Designing a minibinder for a Mytilus galectin

The target is a galectin, a sugar-binding protein, from the mussel Mytilus. Its sequence, which may cover just one domain, is: MANTFVTLSSWNKRMMVGEEFALEVKCNKSSQANEKGGYSINFQQSKDQKDGIIFHFNPRAESSQVVLNTLANNKAWGTETNILDDNVGMIHYASSFKLKVKPITETKVHVYVNDKFKTEYECQGKKITDTEYLIFSPYVSIHPL

The starting design is a minibinder of 63 residues: MVIRVESLDELRRVRRRLRRYMKRSGLSDFSVSRNSSGYFRVYFSDKDTGEVREEFRLRFVKA

The site centres on two largely β-strand stretches of the target, Thr79 to Asp86 and Asp115 to Glu120. They offer exposed backbone, hydrophobic Leu84 and Phe117, and several charged side chains. The binder's second strand lies along them, with its helix, loops and other strands nearby.

All structures and outcomes here are computed predictions, plausible but not checked by experiment. Each step mutates the reference, meaning the best binder so far, and is compared with it.

1. Will the target be bound less tightly after R15H/Y43N/G50I/V52L? Yes, less tightly, the model predicts. In the reference, binder Arg15 hydrogen-bonds to the backbone of target Leu84 and forms a salt bridge with target Asp86. Binder Tyr43 and Val52 rest against target Phe117, which binder Gly50 only grazes. The variant cannot be placed reliably on the target. Losing the tyrosine ring may matter, but no mutation can be singled out.

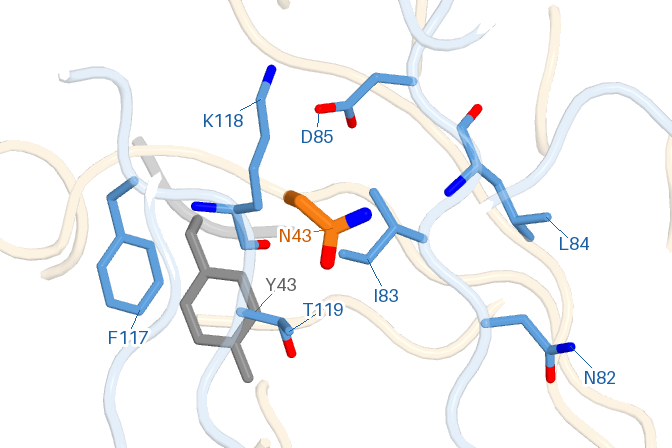
Y43N overlaid on the earlier pose near target Phe117, Lys118 and Thr119, with the old side chain gray, the new one orange and target residues blue. Here and below, any dashes link polar atoms that lie close in one sampled model; the discussion ignores those that don't recur across predictions.

2. True or false: the F30Y/V32I/R34K/F40Y variant would outperform the reference in binding the target. True, it is predicted to, and it becomes the reference. Like their predecessors, binder Ile32 and Lys34 pair with the backbone of target Leu84 and Asn82, and binder Tyr40 leans on target Leu84. Target Asp85 loses a faint contact from binder position 30 and a hydrogen bond from the backbone at position 32. These conservative mutations preserve the strand pairing, but the contacts do not explain the gain.

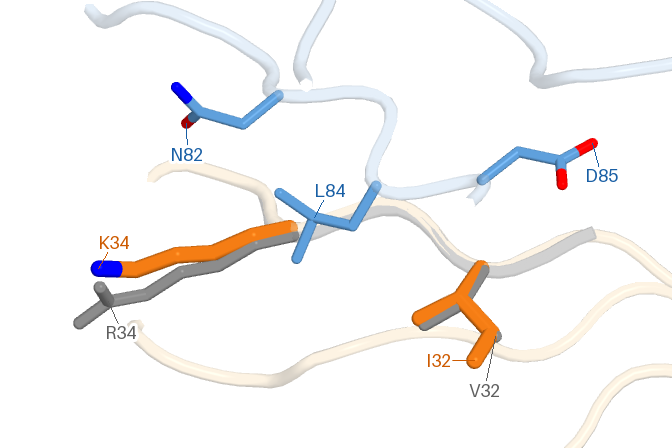
V32I and R34K beside target Asn82, Leu84 and Asp85.

3. What happens to binding of the target when the binder carries D29I? Predicted binding deteriorates sharply. Asp29, in a binder loop, only brushes target Lys116, yet with isoleucine there the model finds no dependable binding position. A negative, water-friendly side chain plausibly suits the lysine's surroundings better than a hydrophobic one.

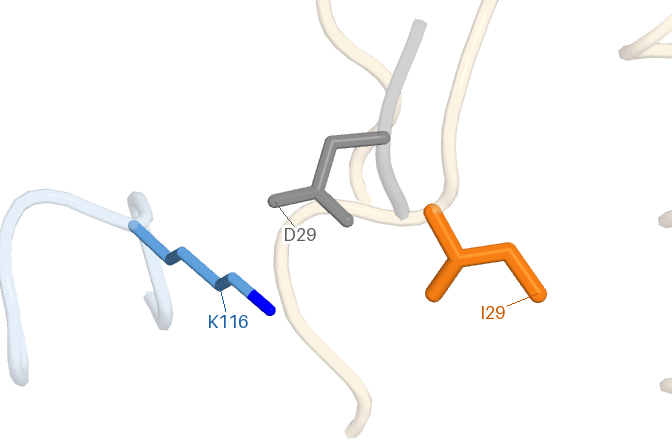
D29I overlaid on the earlier pose, with target Lys116.

4. Could you tell me whether the S36P variant loses or gains affinity relative to the reference? It loses predicted affinity. Proline sits against target Thr79 as serine does, and new contacts appear elsewhere, including salt bridges from binder Arg19 and Arg41 to target Asp86 and Glu120, respectively. The contacts leave the loss unexplained, though proline's rigid ring may strain this binder loop.

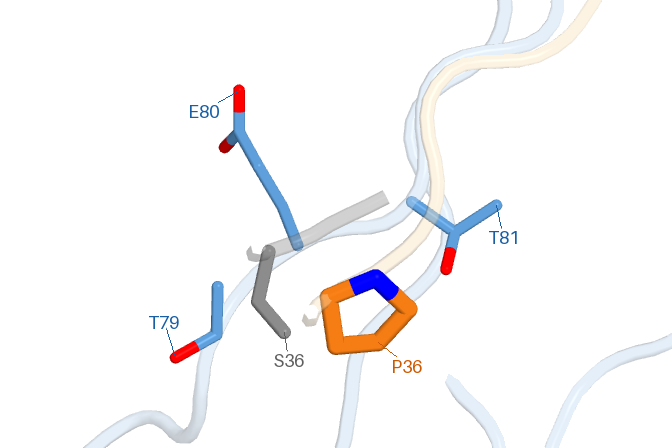
S36P near target Thr79, Glu80 and Thr81.

5. Does R15G/D29Q strengthen how the binder holds onto the target? No, modelled binding gets weaker, and the variant's placement is uncertain. Glycine removes the binder arginine that reaches target Leu84 and Asp86, while glutamine removes the negative charge near target Lys116. That lost charge or glycine's tendency to loosen a helix could be responsible, but the effects cannot be separated.

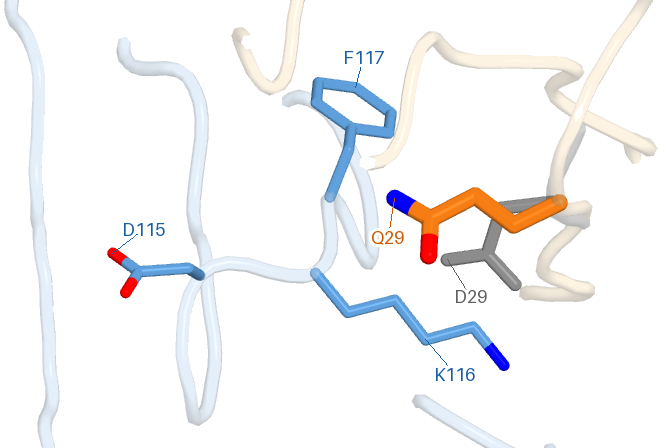
D29Q near target Asp115, Lys116 and Phe117.

6. Will the target be bound less tightly after R15V? No, it is expected to be bound more tightly, and the mutation is kept. Valine, in the binder's helix, gives up arginine's bonds to target Leu84 and Asp86 and makes no lasting contact of its own. Binder Ser36 also leaves target Thr79. However, binder Asp29 and Arg41 gain salt bridges to target Lys116 and Glu120, which suggests that the binder settles more favorably against that side of the site.

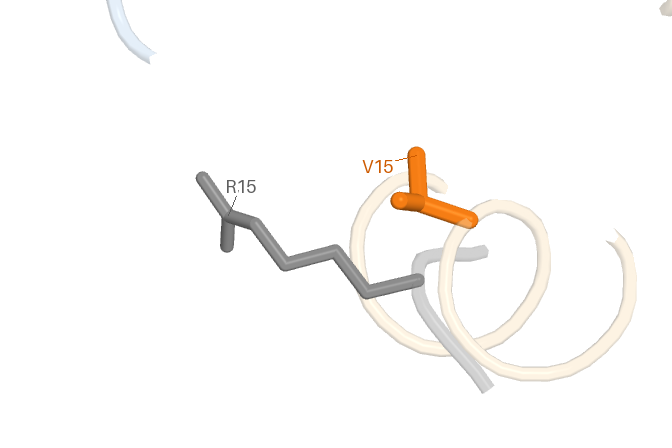
R15V with the old binder overlaid on the new pose and no target residue near enough to draw.

7. True or false: the E51W variant would outperform the reference in binding the target. False, it is predicted to underperform by a wide margin. Binder Glu51 lies against target Tyr112 and hydrogen-bonds to it, despite the like charge of target Glu20 nearby. Tryptophan removes that repulsion but yields no convincing complex. The polar contact from this loop may be worth more than the repulsion costs.

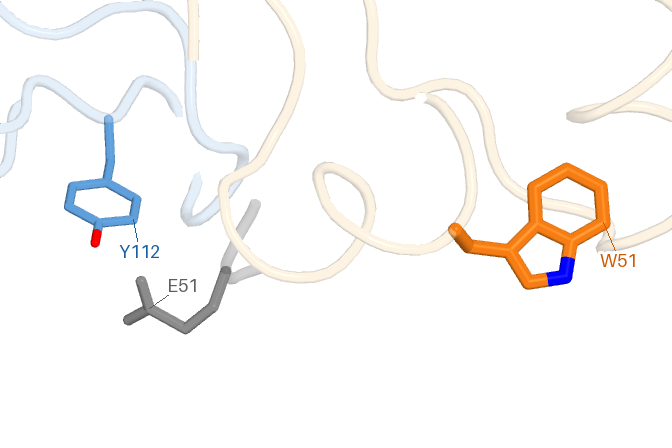
E51W overlaid on the earlier pose, with target Tyr112.

8. What happens to binding when the binder carries I32T? It deteriorates in the model. Threonine keeps the backbone pairing with target Leu84 but lacks the packing that isoleucine has against target Asp85 in the current reference. Binder Glu51 also loses its hydrogen bond to target Tyr112. This strand position seems to prefer a larger, more hydrophobic side chain than threonine.

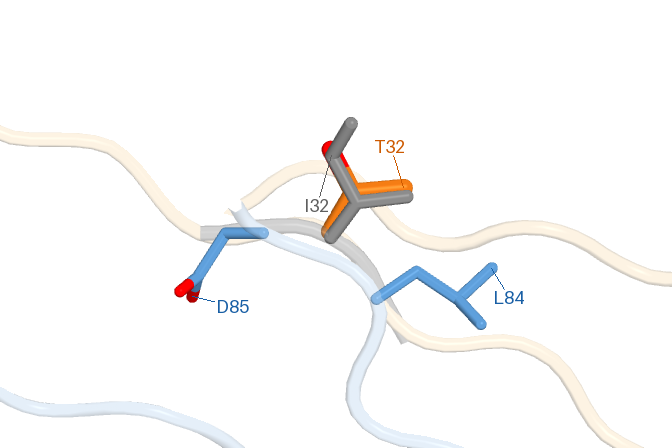
I32T beside target Leu84 and Asp85.

9. Does the S33N variant lose or gain affinity relative to the reference? It loses a great deal of predicted affinity. Asparagine retains serine's hydrogen bond to target Thr119, presses against that residue and adds a bond to the backbone of target Lys118. Meanwhile, binder Tyr43 comes away from target Thr119, and binder Glu51 loses its bond to target Tyr112. Extra bulk in the middle of the strand may displace other parts of the interface.

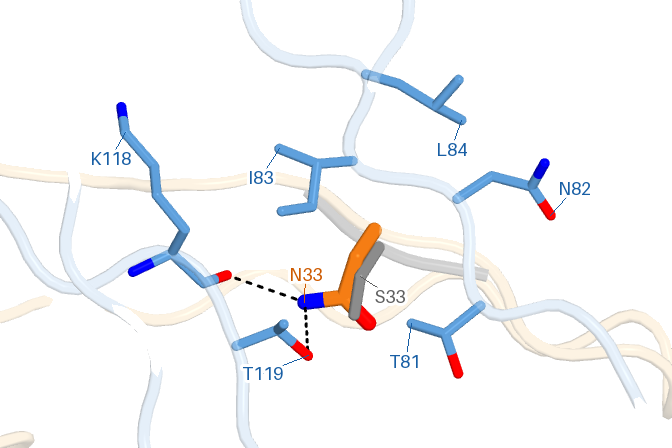
S33N among target Asn82, Ile83, Lys118 and Thr119.

10. Does S33L strengthen the binder's hold on the target? No, computed binding gets much weaker. Leucine cannot make serine's side-chain hydrogen bond to target Thr119, and no well-defined bound arrangement emerges. Since asparagine keeps that bond and also fares poorly, crowding is the likelier cause.

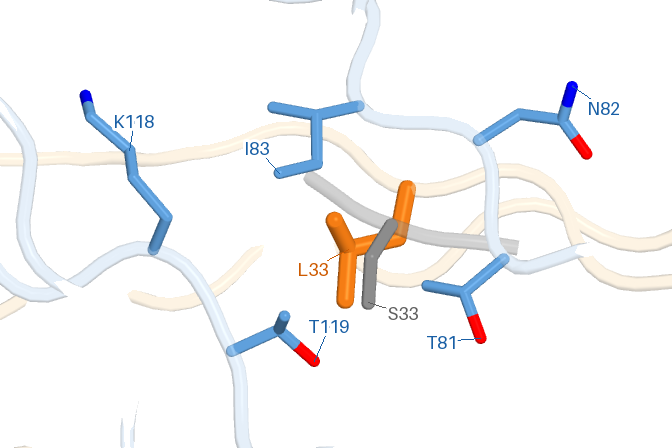
S33L among target Thr81, Asn82, Ile83, Lys118 and Thr119.

11. Will the target be bound less tightly after S33A/V52A? No, more tightly according to the prediction, and both mutations are carried forward. Binder Ala33 gives up the hydrogen bond to target Thr119 and only skims the surface, while binder Ala52 still meets target Phe117. Binder Ser36 regains target Thr79, and binder Lys47 gains a backbone hydrogen bond to target Lys116. Smaller side chains may allow a closer fit, although neither mutation is tested alone.

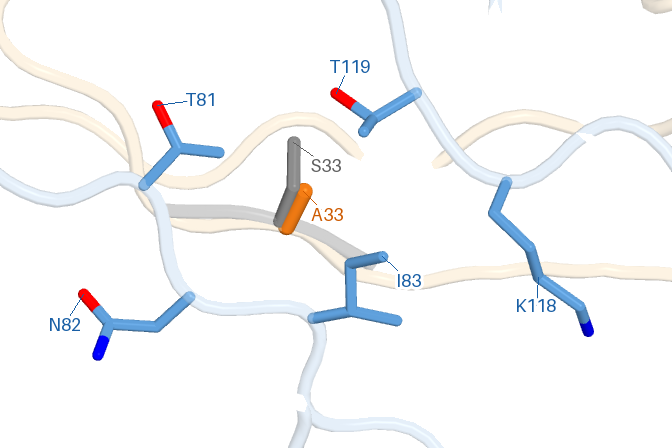
S33A among target Asn82, Ile83, Lys118 and Thr119.

12. True or false: the I32N variant would outperform the reference. False, its predicted binding falls far short. Binder Ile32 pairs with the backbone of target Leu84, whereas the asparagine variant has no trustworthy placement. Asparagine is polar and a poor strand former, so the result agrees with the hydrophobic preference suggested by I32T.

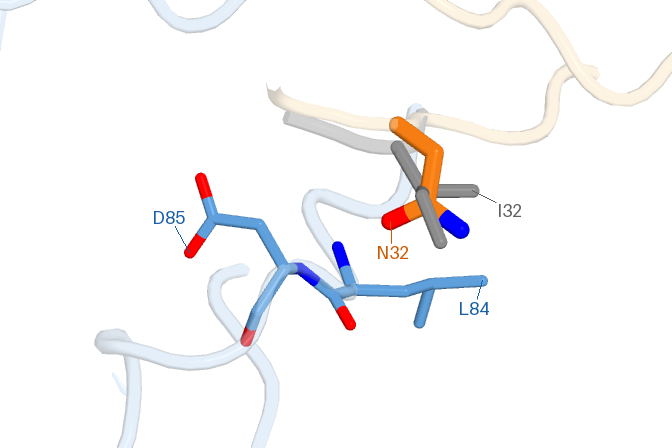
I32N beside target Leu84 and Asp85.

13. What happens to binding of the target with S37D? Predicted binding improves, and this variant becomes the reference. Neither serine nor aspartate keeps in touch with the target from this loop position. Next to it, though, binder Asn35 gains a hydrogen bond to target Thr119, and binder Ser36 a backbone hydrogen bond to target Thr81. Aspartate may favor a loop shape useful enough to offset the loss of binder Arg41's salt bridge with target Glu120.

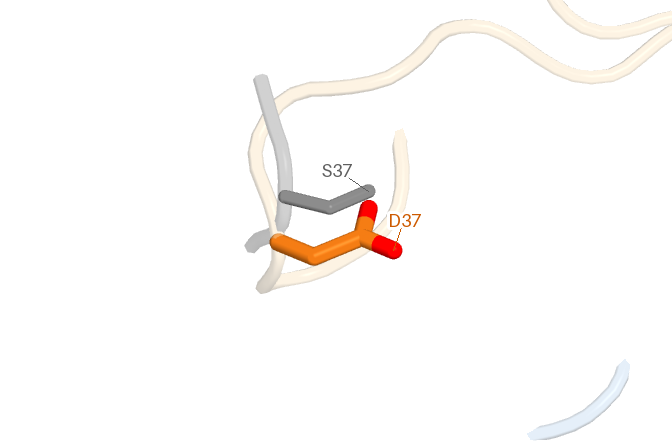
S37D, with no target residue close enough to show.

14. Could you say whether R53E/A63N loses or gains affinity relative to the reference? It loses heavily in modelled affinity. Neither binder position has a stable target contact before or after. Elsewhere, binder Gly50 loses its backbone pairing with target Phe117, and binder Ile32 its packing against target Asp85, while contacts form with target Tyr112 and Glu120. The charge reversal in the fourth strand might disturb the adjoining loop, but its role is not isolated.

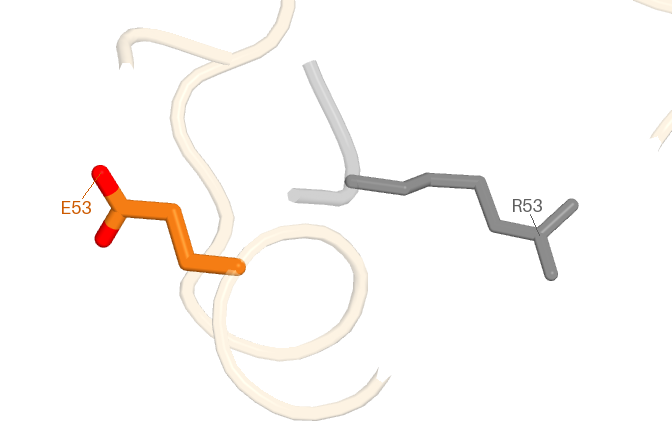
R53E with the old binder overlaid on the new pose and no target residue in range.

15. Does Y30P/E51R strengthen how the binder holds the target? No, binding is predicted to get far weaker. Binder Tyr30 rests against target Asp85, which proline hardly reaches, and binder Arg51 drops glutamate's contacts with target Tyr112. The salt bridge to target Lys116 also goes, as do bonds from binder Ser31 and Gly50 to the backbone of target Lys118 and Phe117. Proline may distort the strand and arginine may unseat the loop, so either could contribute.

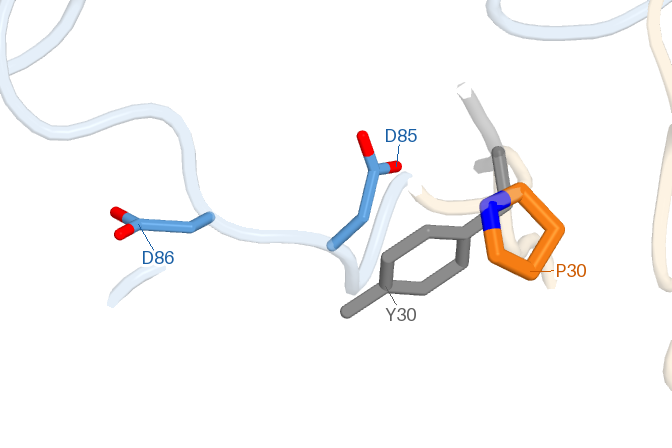
Y30P near target Asp85 and Asp86.

16. Will the target be bound less tightly after V61P? Yes, much less tightly in the model. Neither residue engages the target from this loop near the binder's end, yet binder Ile32 loses its packing against target Asp85. So small a change hardly explains the drop, and an effect on the binder's own fold is possible.

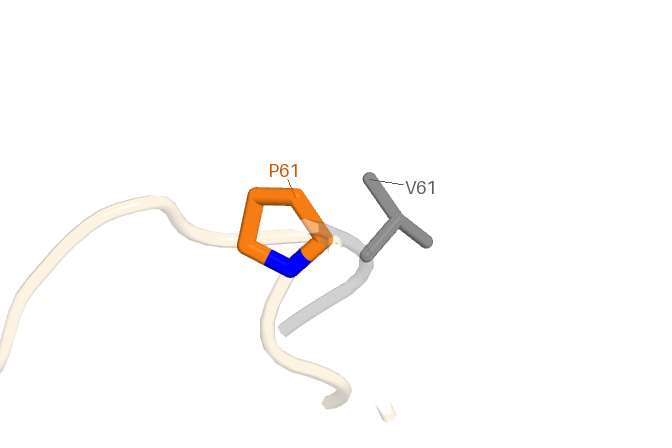
V61P, with no target residue near enough to draw.

17. True or false: the S25H variant would outperform the reference in binding. False, it is expected to do far worse. This helix position holds no consistent target contact as serine or histidine, and binder Ile32 again slips off target Asp85. The larger ring may upset packing within the binder, though the contacts offer no clear cause.

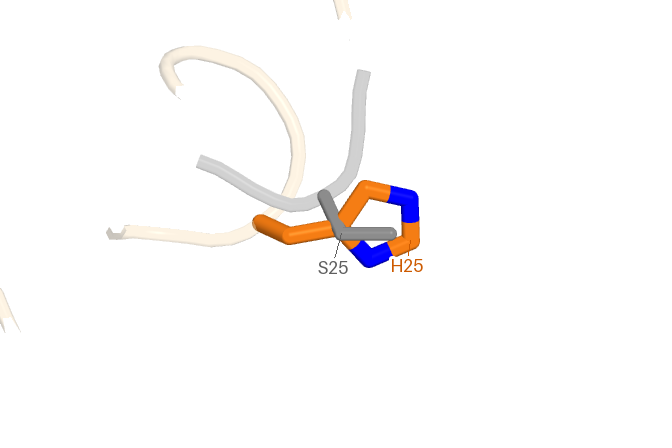
S25H, with no target residue close enough to appear.

18. What happens to binding when the binder carries S36H/S45W? Computed binding deteriorates greatly. Binder His36 keeps serine's contacts with target Thr79 and Thr81 and extends to target Tyr121, Glu122 and Gln124. Binder Trp45 covers target Lys116 and Phe117, where serine only grazes the latter. However, binder Gly50 no longer pairs with target Phe117, and binder Ile32 leaves target Asp85. One or both bulky rings may gain local contact at the expense of the overall fit.

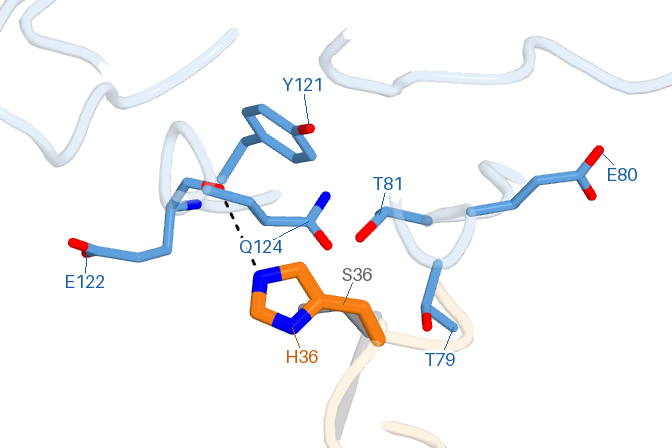
S36H near target Thr79, Thr81, Tyr121, Glu122 and Gln124.

The best design is the reference from step 13, which carries R15V/F30Y/V32I/S33A/R34K/S37D/F40Y/V52A and is predicted to bind far better than the start, with a confidently modelled interface. Its sequence is: MVIRVESLDELRRVVRRLRRYMKRSGLSDYSIAKNSDGYYRVYFSDKDTGEAREEFRLRFVKA

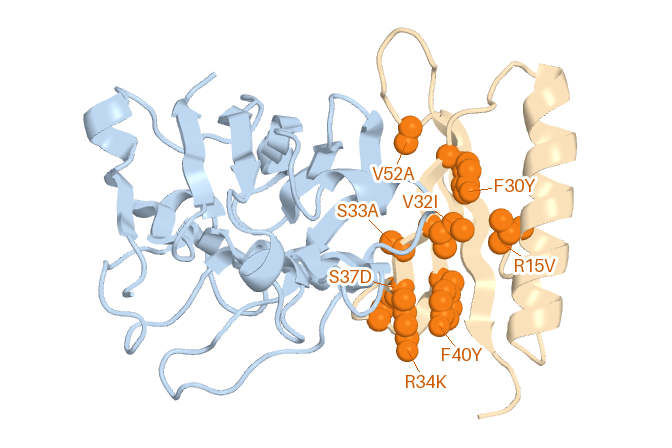
The whole final complex, with the target pale blue, the binder pale orange and side chains that differ from the start as orange spheres.

So what does this target want from a binder? The predictions favor a strand whose backbone pairs with target Leu84 and Asn82 through binder positions 32 and 34, with a hydrophobic side chain at 32 and a very small one at 33. Small polar residues flank this core: binder Ser31 bonds to the backbone of target Phe117 and Lys118, and binder Asn35 and Ser36 reach target Thr119 and Thr81. The binder's aromatic Tyr30, Tyr40 and Tyr43 cover target Asp85, Leu84 and Phe117, respectively, and its compact Gly50 and Ala52 also meet that phenylalanine. Acidic side chains are favored at binder positions 29 and 51, facing target Lys116 and Tyr112, while binder Val15 and Asp37 appear to help indirectly.

The predictions argue against bulk at binder position 33, polar residues at 32, hydrophobic replacements at 29 or 51, histidine at 25 and proline at the positions tried. They also discourage adding contacts at the cost of the existing fit, or assuming that a position away from the interface is free to change.